Researcher: Which surface does the nanobody cover on this target, the UPF0102 protein DDW65_07900 from a Bacillota bacterium?

Target: MNLSKNIKMNSLSNKKDLGDWGENIAAEFLKKQGYLVIDRKFSCPYGEIDLIAREGPIWCFVEVKTRNSSSFGYGYQGVTRLKQKHIIKVAQYYLNQAALYDAPARFDIVSIDLVSTADYKISLIRNAFYMS

Starting nanobody: QVQLVESGGGLVQAGGSLRLSCAASGFTFSIKAMYWYRQAPGKEREWVAAIYSGGGITEYADSVKGRFTISRDNAKNTVYLQMNSLKPEDTAVYYCYVTAGGEYWGQGTQVTVSA

Co-folded model of the target and the binder:
Amino acid sequence: MNLSKNIKMNSLSNKKDLGDWGENIAAEFLKKQGYLVIDRKFSCPYGEIDLIAREGPIWCFVEVKTRNSSSFGYGYQGVTRLKQKHIIKVAQYYLNQAALYDAPARFDIVSIDLVSTADYKISLIRNAFYMS
Amino acid sequence: QVQLVESGGGLVQAGGSLRLSCAASGFTFSIKAMYWYRQAPGKEREWVAAIYSGGGITEYADSVKGRFTISRDNAKNTVYLQMNSLKPEDTAVYYCYVTAGGEYWGQGTQVTVSA
């Protein structure tokens, strides 16, 4: 991904803008990986999920984690057990309301390390956690 | 029982505007992303625009960015496509689309843009 042409990169000075930028980058990355992006920022009483997508027949509930690596030492953090439980509840709500009762589902993470305005590393972790 | 009914198509001169509507029923509209597609004669159906369940997040094909605006009214179970600065290459049947336990398409509405 080449972000040198994106003027919004120069205005990533607050957490909301960084998070929104990261979600856009993740959505484009997933499309290139063969995902079909179905929804963004789905909200329900149990919380919010960043992206809902399909990879073939599988419904993927995707959390995007963006870190500005210009502040090195800011460590990667996985999705906590509590956050995982909330994401699972959101996914169950979505699948039920969409009448997708028997659909195969998976939880993925897209991790983005922004090194500079023109440079970032993106990683996809398939099956990052499971329904318990 | 999912139903999507498009309306608002017609004949318009280049540079003109049209507003399409898609009335939806048979599913929980407010939690679903909604899409517009179009199909020109002899061509494959192509994606035009998306509006995601939050309502503030939209996405457009490059060919229509800056000219088309997708919106929704959850109280009316309706998605809209405002089409401005229309060009002859926008001539197509426009379809509303949703996934709700399957893929569902409306019947389509014809848009014809004359030179």

Modeller: A patch of strands, helices and adjoining loops. All structures and effects here come from prediction, not measurement. Numbering is sequential along each chain, not by an antibody scheme.

Researcher: The first step is T28S and K32L in CDR1, with T99I in CDR3. The starting nanobody has no reliable pose, so no old contacts can be assigned. Is this variant going to bind worse?

Modeller: No, far better by prediction, and it becomes the current lead. Ser28 hydrogen-bonds to target Gln97, Leu32 packs against target Tyr94 and Ala98, and Ile99 against target Ile38 and Trp59. Burying hydrophobic surface probably helps.

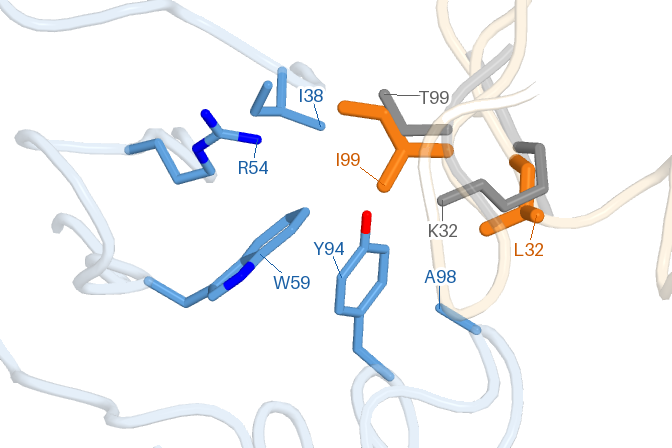
K32L and T99I near target Ile38, Trp59, Tyr94 and Ala98, with old side chains gray, new ones orange and target residues blue. Only one of the repeated predictions is pictured each time, with dashes for its possible hydrogen bonds; the text counts only contacts that most of the models share.

Researcher: Next are S53D and G101F. Ser53, in CDR2, hydrogen-bonds to target Asp39, and Gly101 pairs backbones with target Ala98. Better binder or worse?

Modeller: A far worse one, predicted without a dependable pose. Aspartate may repel Asp39, and phenylalanine may crowd the backbone pairing.

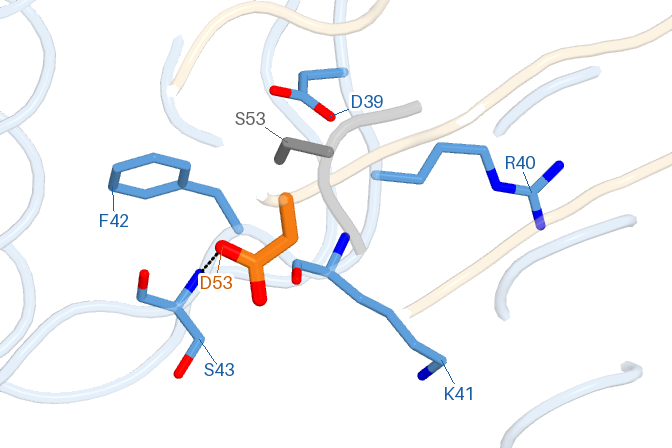
S53D beside target Asp39, Arg40 and Phe42.

Researcher: Tyr35 hydrogen-bonds to the backbone of target Ile38, and Glu103 forms a salt bridge with target Arg54. Do Y35L and E103R cost us anything?

Modeller: Yes, much of the predicted binding, and no clear pose remains. Leucine lacks the hydroxyl, and arginine could repel target Arg54.

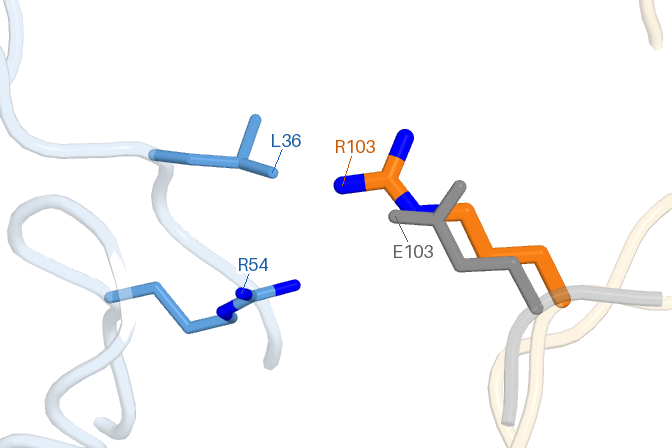
E103R near target Leu36 and Arg54.

Researcher: Will I31V with E103D bind worse? Ile31 rests on target Phe42 and Gln97, and Glu103 has that salt bridge.

Modeller: No, better in the model, so both join the current lead. Val31 keeps both partners, while Asp103 has no stable contact. The salt bridge seems dispensable, but the contacts don't explain the gain.

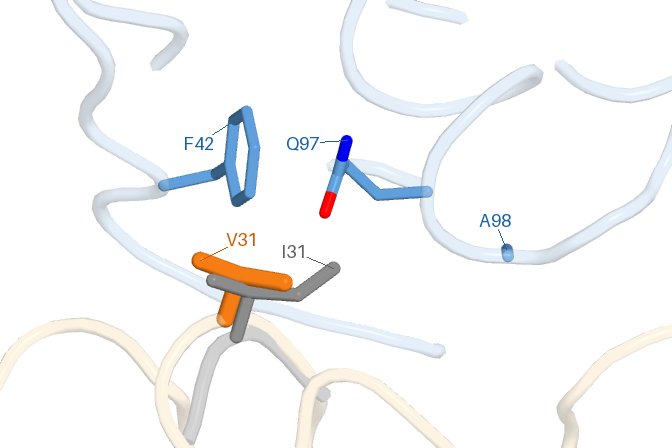
I31V beside target Phe42, Gln97 and Ala98.

Researcher: How do V31I, L32K and I99T compare? Val31 touches target Phe42 and Gln97, Leu32 target Tyr94 and Ala98, and Ile99 target Ile38 and Trp59.

Modeller: Predicted binding is far worse. Ile31 keeps the same partners, Lys32 trades packing for a hydrogen bond to Tyr94, and Thr99 only grazes Ile38 and Trp59. Polar residues apparently fill these hydrophobic sites poorly.

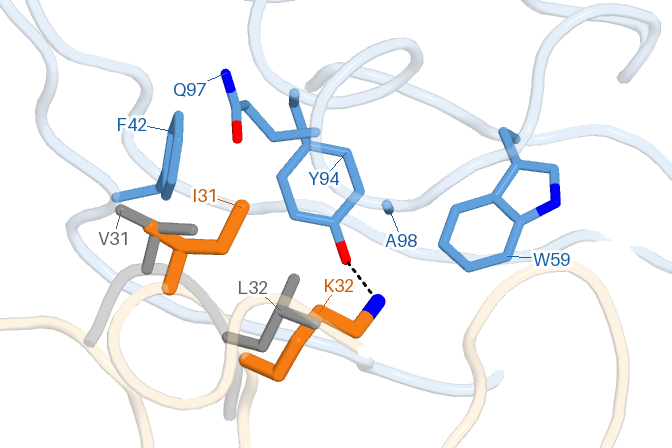
V31I and L32K near target Phe42, Tyr94, Gln97 and Ala98.

Researcher: Is there a cost to Y52W, S53R and G54S? Tyr52 lies along target Ile38, Asp39 and Arg40, Ser53 bonds to Asp39, and Gly54 pairs backbones with Arg40.

Modeller: Yes, a large predicted loss, with no trustworthy pose. The added bulk may push CDR2 off the target strand.

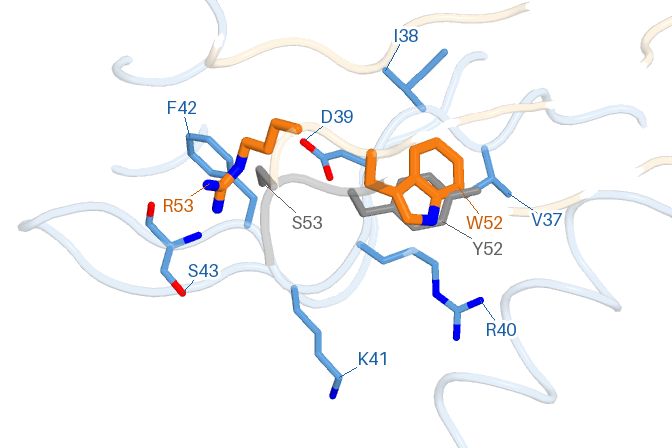
Y52W and S53R along target Val37 to Ser43.

Researcher: Now G54R and A100Y. Gly54 has that backbone bond, and Ala100 brushes target Ala98 and Ala99. Does this variant bind worse?

Modeller: No, it is predicted to bind better and becomes the current lead. The nanobody's Arg54 packs against target Lys41 and forms a salt bridge with target Glu48. Tyr100 covers target Gln97, Ala98 and Ala99. Either extension of the interface could explain the gain.

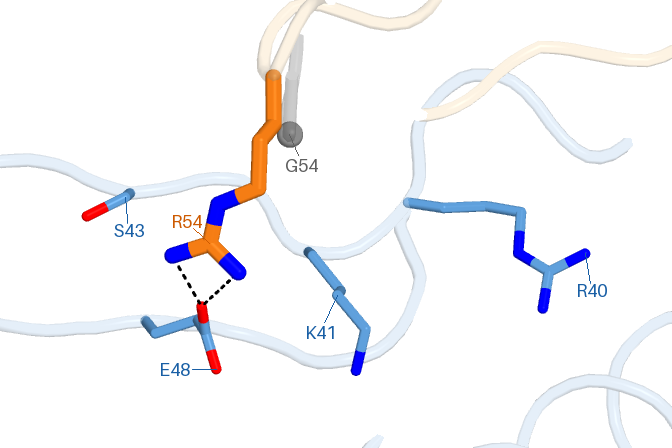
G54R near target Arg40, Lys41 and Glu48.

Researcher: Ser28 bonds to target Gln97, and Ile99 sits on target Ile38 and Trp59. Do S28Y and I99V make a better or worse binder?

Modeller: A worse one, by prediction. Tyr28 hardly reaches Gln97, and the shorter Val99 keeps only Trp59. Those losses seem to outweigh a new salt bridge from nanobody Glu59 to target Arg40.

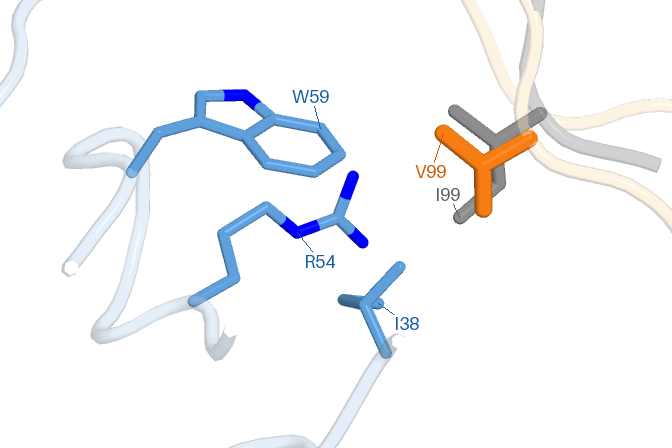
I99V near target Ile38, Arg54 and Trp59.

Researcher: Do Y52N, R54Q and G101V cost binding? Tyr52 covers target Ile38 to Arg40, nanobody Arg54 engages target Lys41 and Glu48, and Gly101 bonds to target Ala98.

Modeller: Yes, heavily, in the model. Asn52 hydrogen-bonds to Arg40's backbone but loses the packing, Gln54 has no salt bridge, and Val101 loses the backbone bond. Any of these could be responsible.

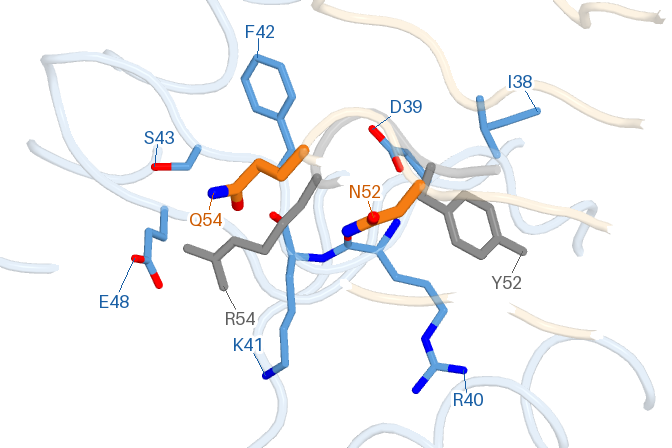
Y52N and R54Q near target Ile38, Arg40, Lys41 and Glu48.

Researcher: Will A33P, R54D and I99P bind worse? Ala33 skims target Ile38 and Asp39, nanobody Arg54 meets target Lys41 and Glu48, and Ile99 target Ile38 and Trp59.

Modeller: Yes, far worse, as computed. Pro33 gains packing on Ile38 and Asp39, but Asp54 keeps only Lys41, and Pro99 leaves Trp59 and scarcely touches Ile38. Aspartate cannot replace the salt bridge to Glu48, and prolines may distort the loops.

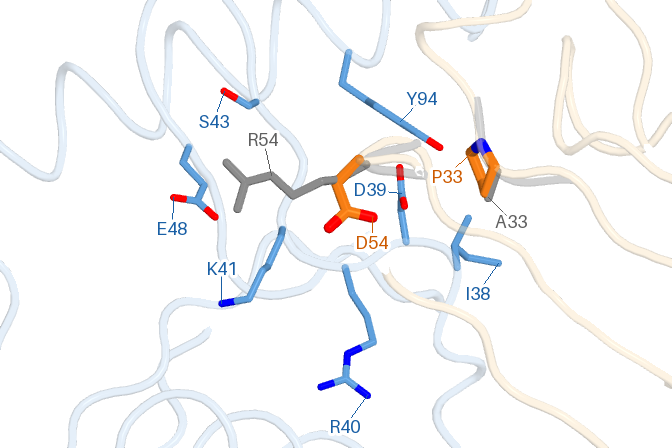
R54D and A33P near target Ile38, Asp39, Lys41 and Glu48.

Researcher: Are S28A, Y52P and Y100F better or worse? Ser28 bonds to target Gln97, Tyr52 covers target Ile38 to Arg40, and Tyr100 target Gln97 to Ala99.

Modeller: Worse for predicted binding. Ala28 cannot make the hydrogen bond, Pro52 makes only glancing contact, and Phe100 loses Gln97. Nanobody Ile57 also leaves target Arg40 and Lys41, and small gains elsewhere apparently don't compensate.

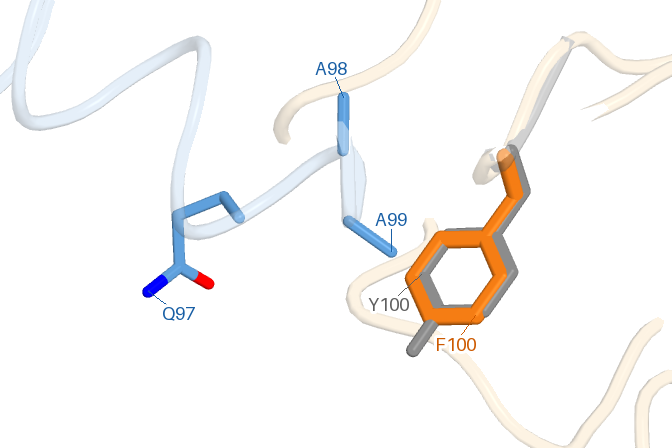
Y100F beside target Gln97, Ala98 and Ala99.

Researcher: Ala33 lightly touches target Ile38 and Asp39, and Tyr100 lies over target Gln97 to Ala99. Do we lose anything with A33L and Y100G?

Modeller: Yes, predicted binding falls sharply and the pose becomes uncertain. Leucine may be too large for that gap, while glycine removes the ring and may loosen CDR3.

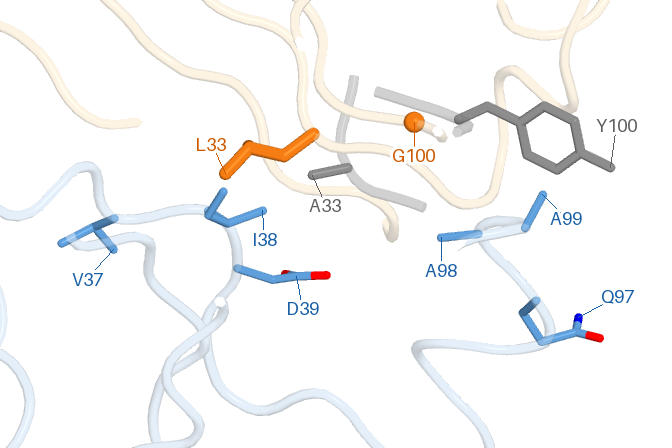
Y100G and A33L near target Ile38, Asp39 and Gln97 to Ala99.

Researcher: Is a variant with S28I and L32Q going to bind worse? Ser28 bonds to target Gln97, and Leu32 touches target Tyr94 and Ala98.

Modeller: Yes, it is expected to. Ile28 forms no hydrogen bond, and Gln32 keeps only Ala98. The polar and hydrophobic roles seem to be the wrong way round.

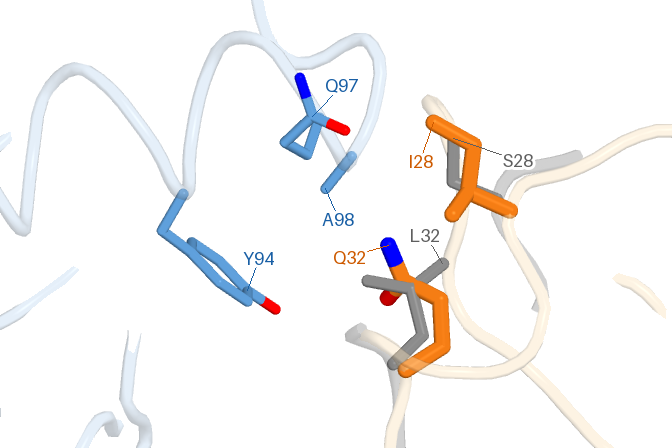
L32Q and S28I near target Tyr94, Gln97 and Ala98.

Researcher: Which way do V31I and S53I take it? In the current lead, Val31 rests on target Gln97, and Ser53 bonds to target Asp39.

Modeller: Toward far worse predicted binding. Ile31 still touches Gln97, but Ile53 swaps the Asp39 hydrogen bonds for packing on target Phe42, and Leu32 slips off target Tyr94. Losing the serine hydroxyl is a plausible cause.

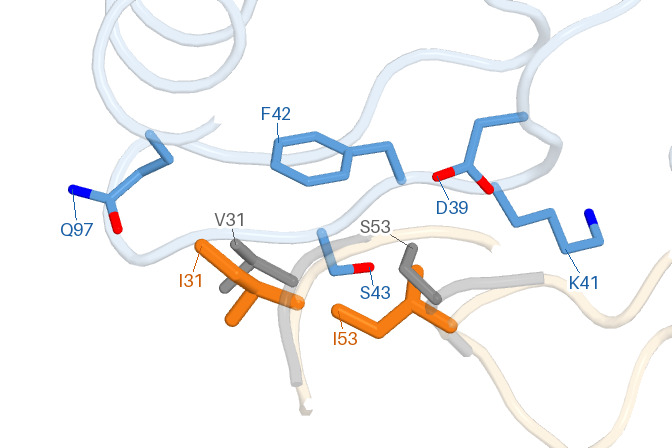
V31I and S53I near target Asp39, Phe42 and Gln97.

Researcher: Do Y52L and I99F carry a cost? Tyr52 covers target Ile38 to Arg40, and Ile99 touches target Ile38 and Trp59.

Modeller: Yes, a large one in the prediction. Leu52 keeps Asp39 and Arg40, and Phe99 sits on Trp59 and target Leu100, so both lose Ile38. Nanobody Glu59 also loses its salt bridge to target Lys31. Shape seems to matter as well as hydrophobicity.

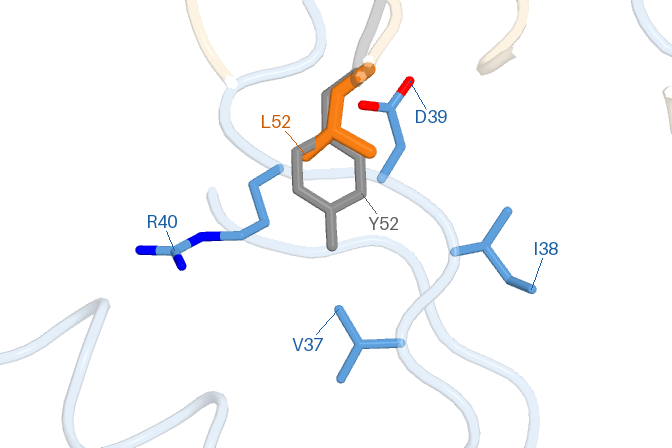
Y52L along target Val37 to Arg40.

Researcher: Which design is best overall?

Modeller: The one from the seventh step, carrying T28S, I31V, K32L, G54R, T99I, A100Y and E103D. It has a confidently modelled interface and far better predicted binding than the start.

Final nanobody: QVQLVESGGGLVQAGGSLRLSCAASGFSFSVLAMYWYRQAPGKEREWVAAIYSRGGITEYADSVKGRFTISRDNAKNTVYLQMNSLKPEDTAVYYCYVIYGGDYWGQGTQVTVSA

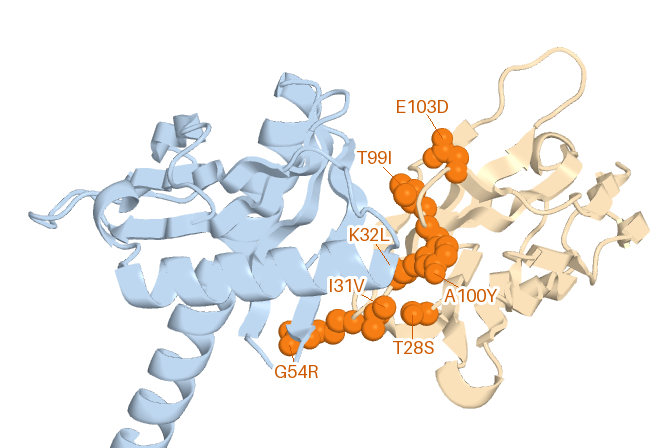
The final complex, with the target pale blue, the nanobody pale orange and side chains that differ from the start as orange spheres.

Researcher: So what does this target want from a binder?

Modeller: Substitutions always came in groups, so individual roles are inferred. The predictions favor two hydrophobic anchors, Leu32 on target Tyr94 and Ala98, and Ile99 on target Ile38 and Trp59. Around target Gln97 to Ala99, they favor Ser28 for its hydroxyl, a compact Val31, the ring of Tyr100, and Gly101 for close backbone pairing. Along target Ile38 to Lys41, they favor hydrogen bonds from Tyr35 and Ser53, packing from Tyr52 and Ile57, and an arginine at nanobody position 54 reaching target Glu48.

They disfavor variants with polar residues at nanobody positions 32 or 99, larger side chains at 33, 53 or 101, a replacement for Tyr52, or charges that match their target neighbors.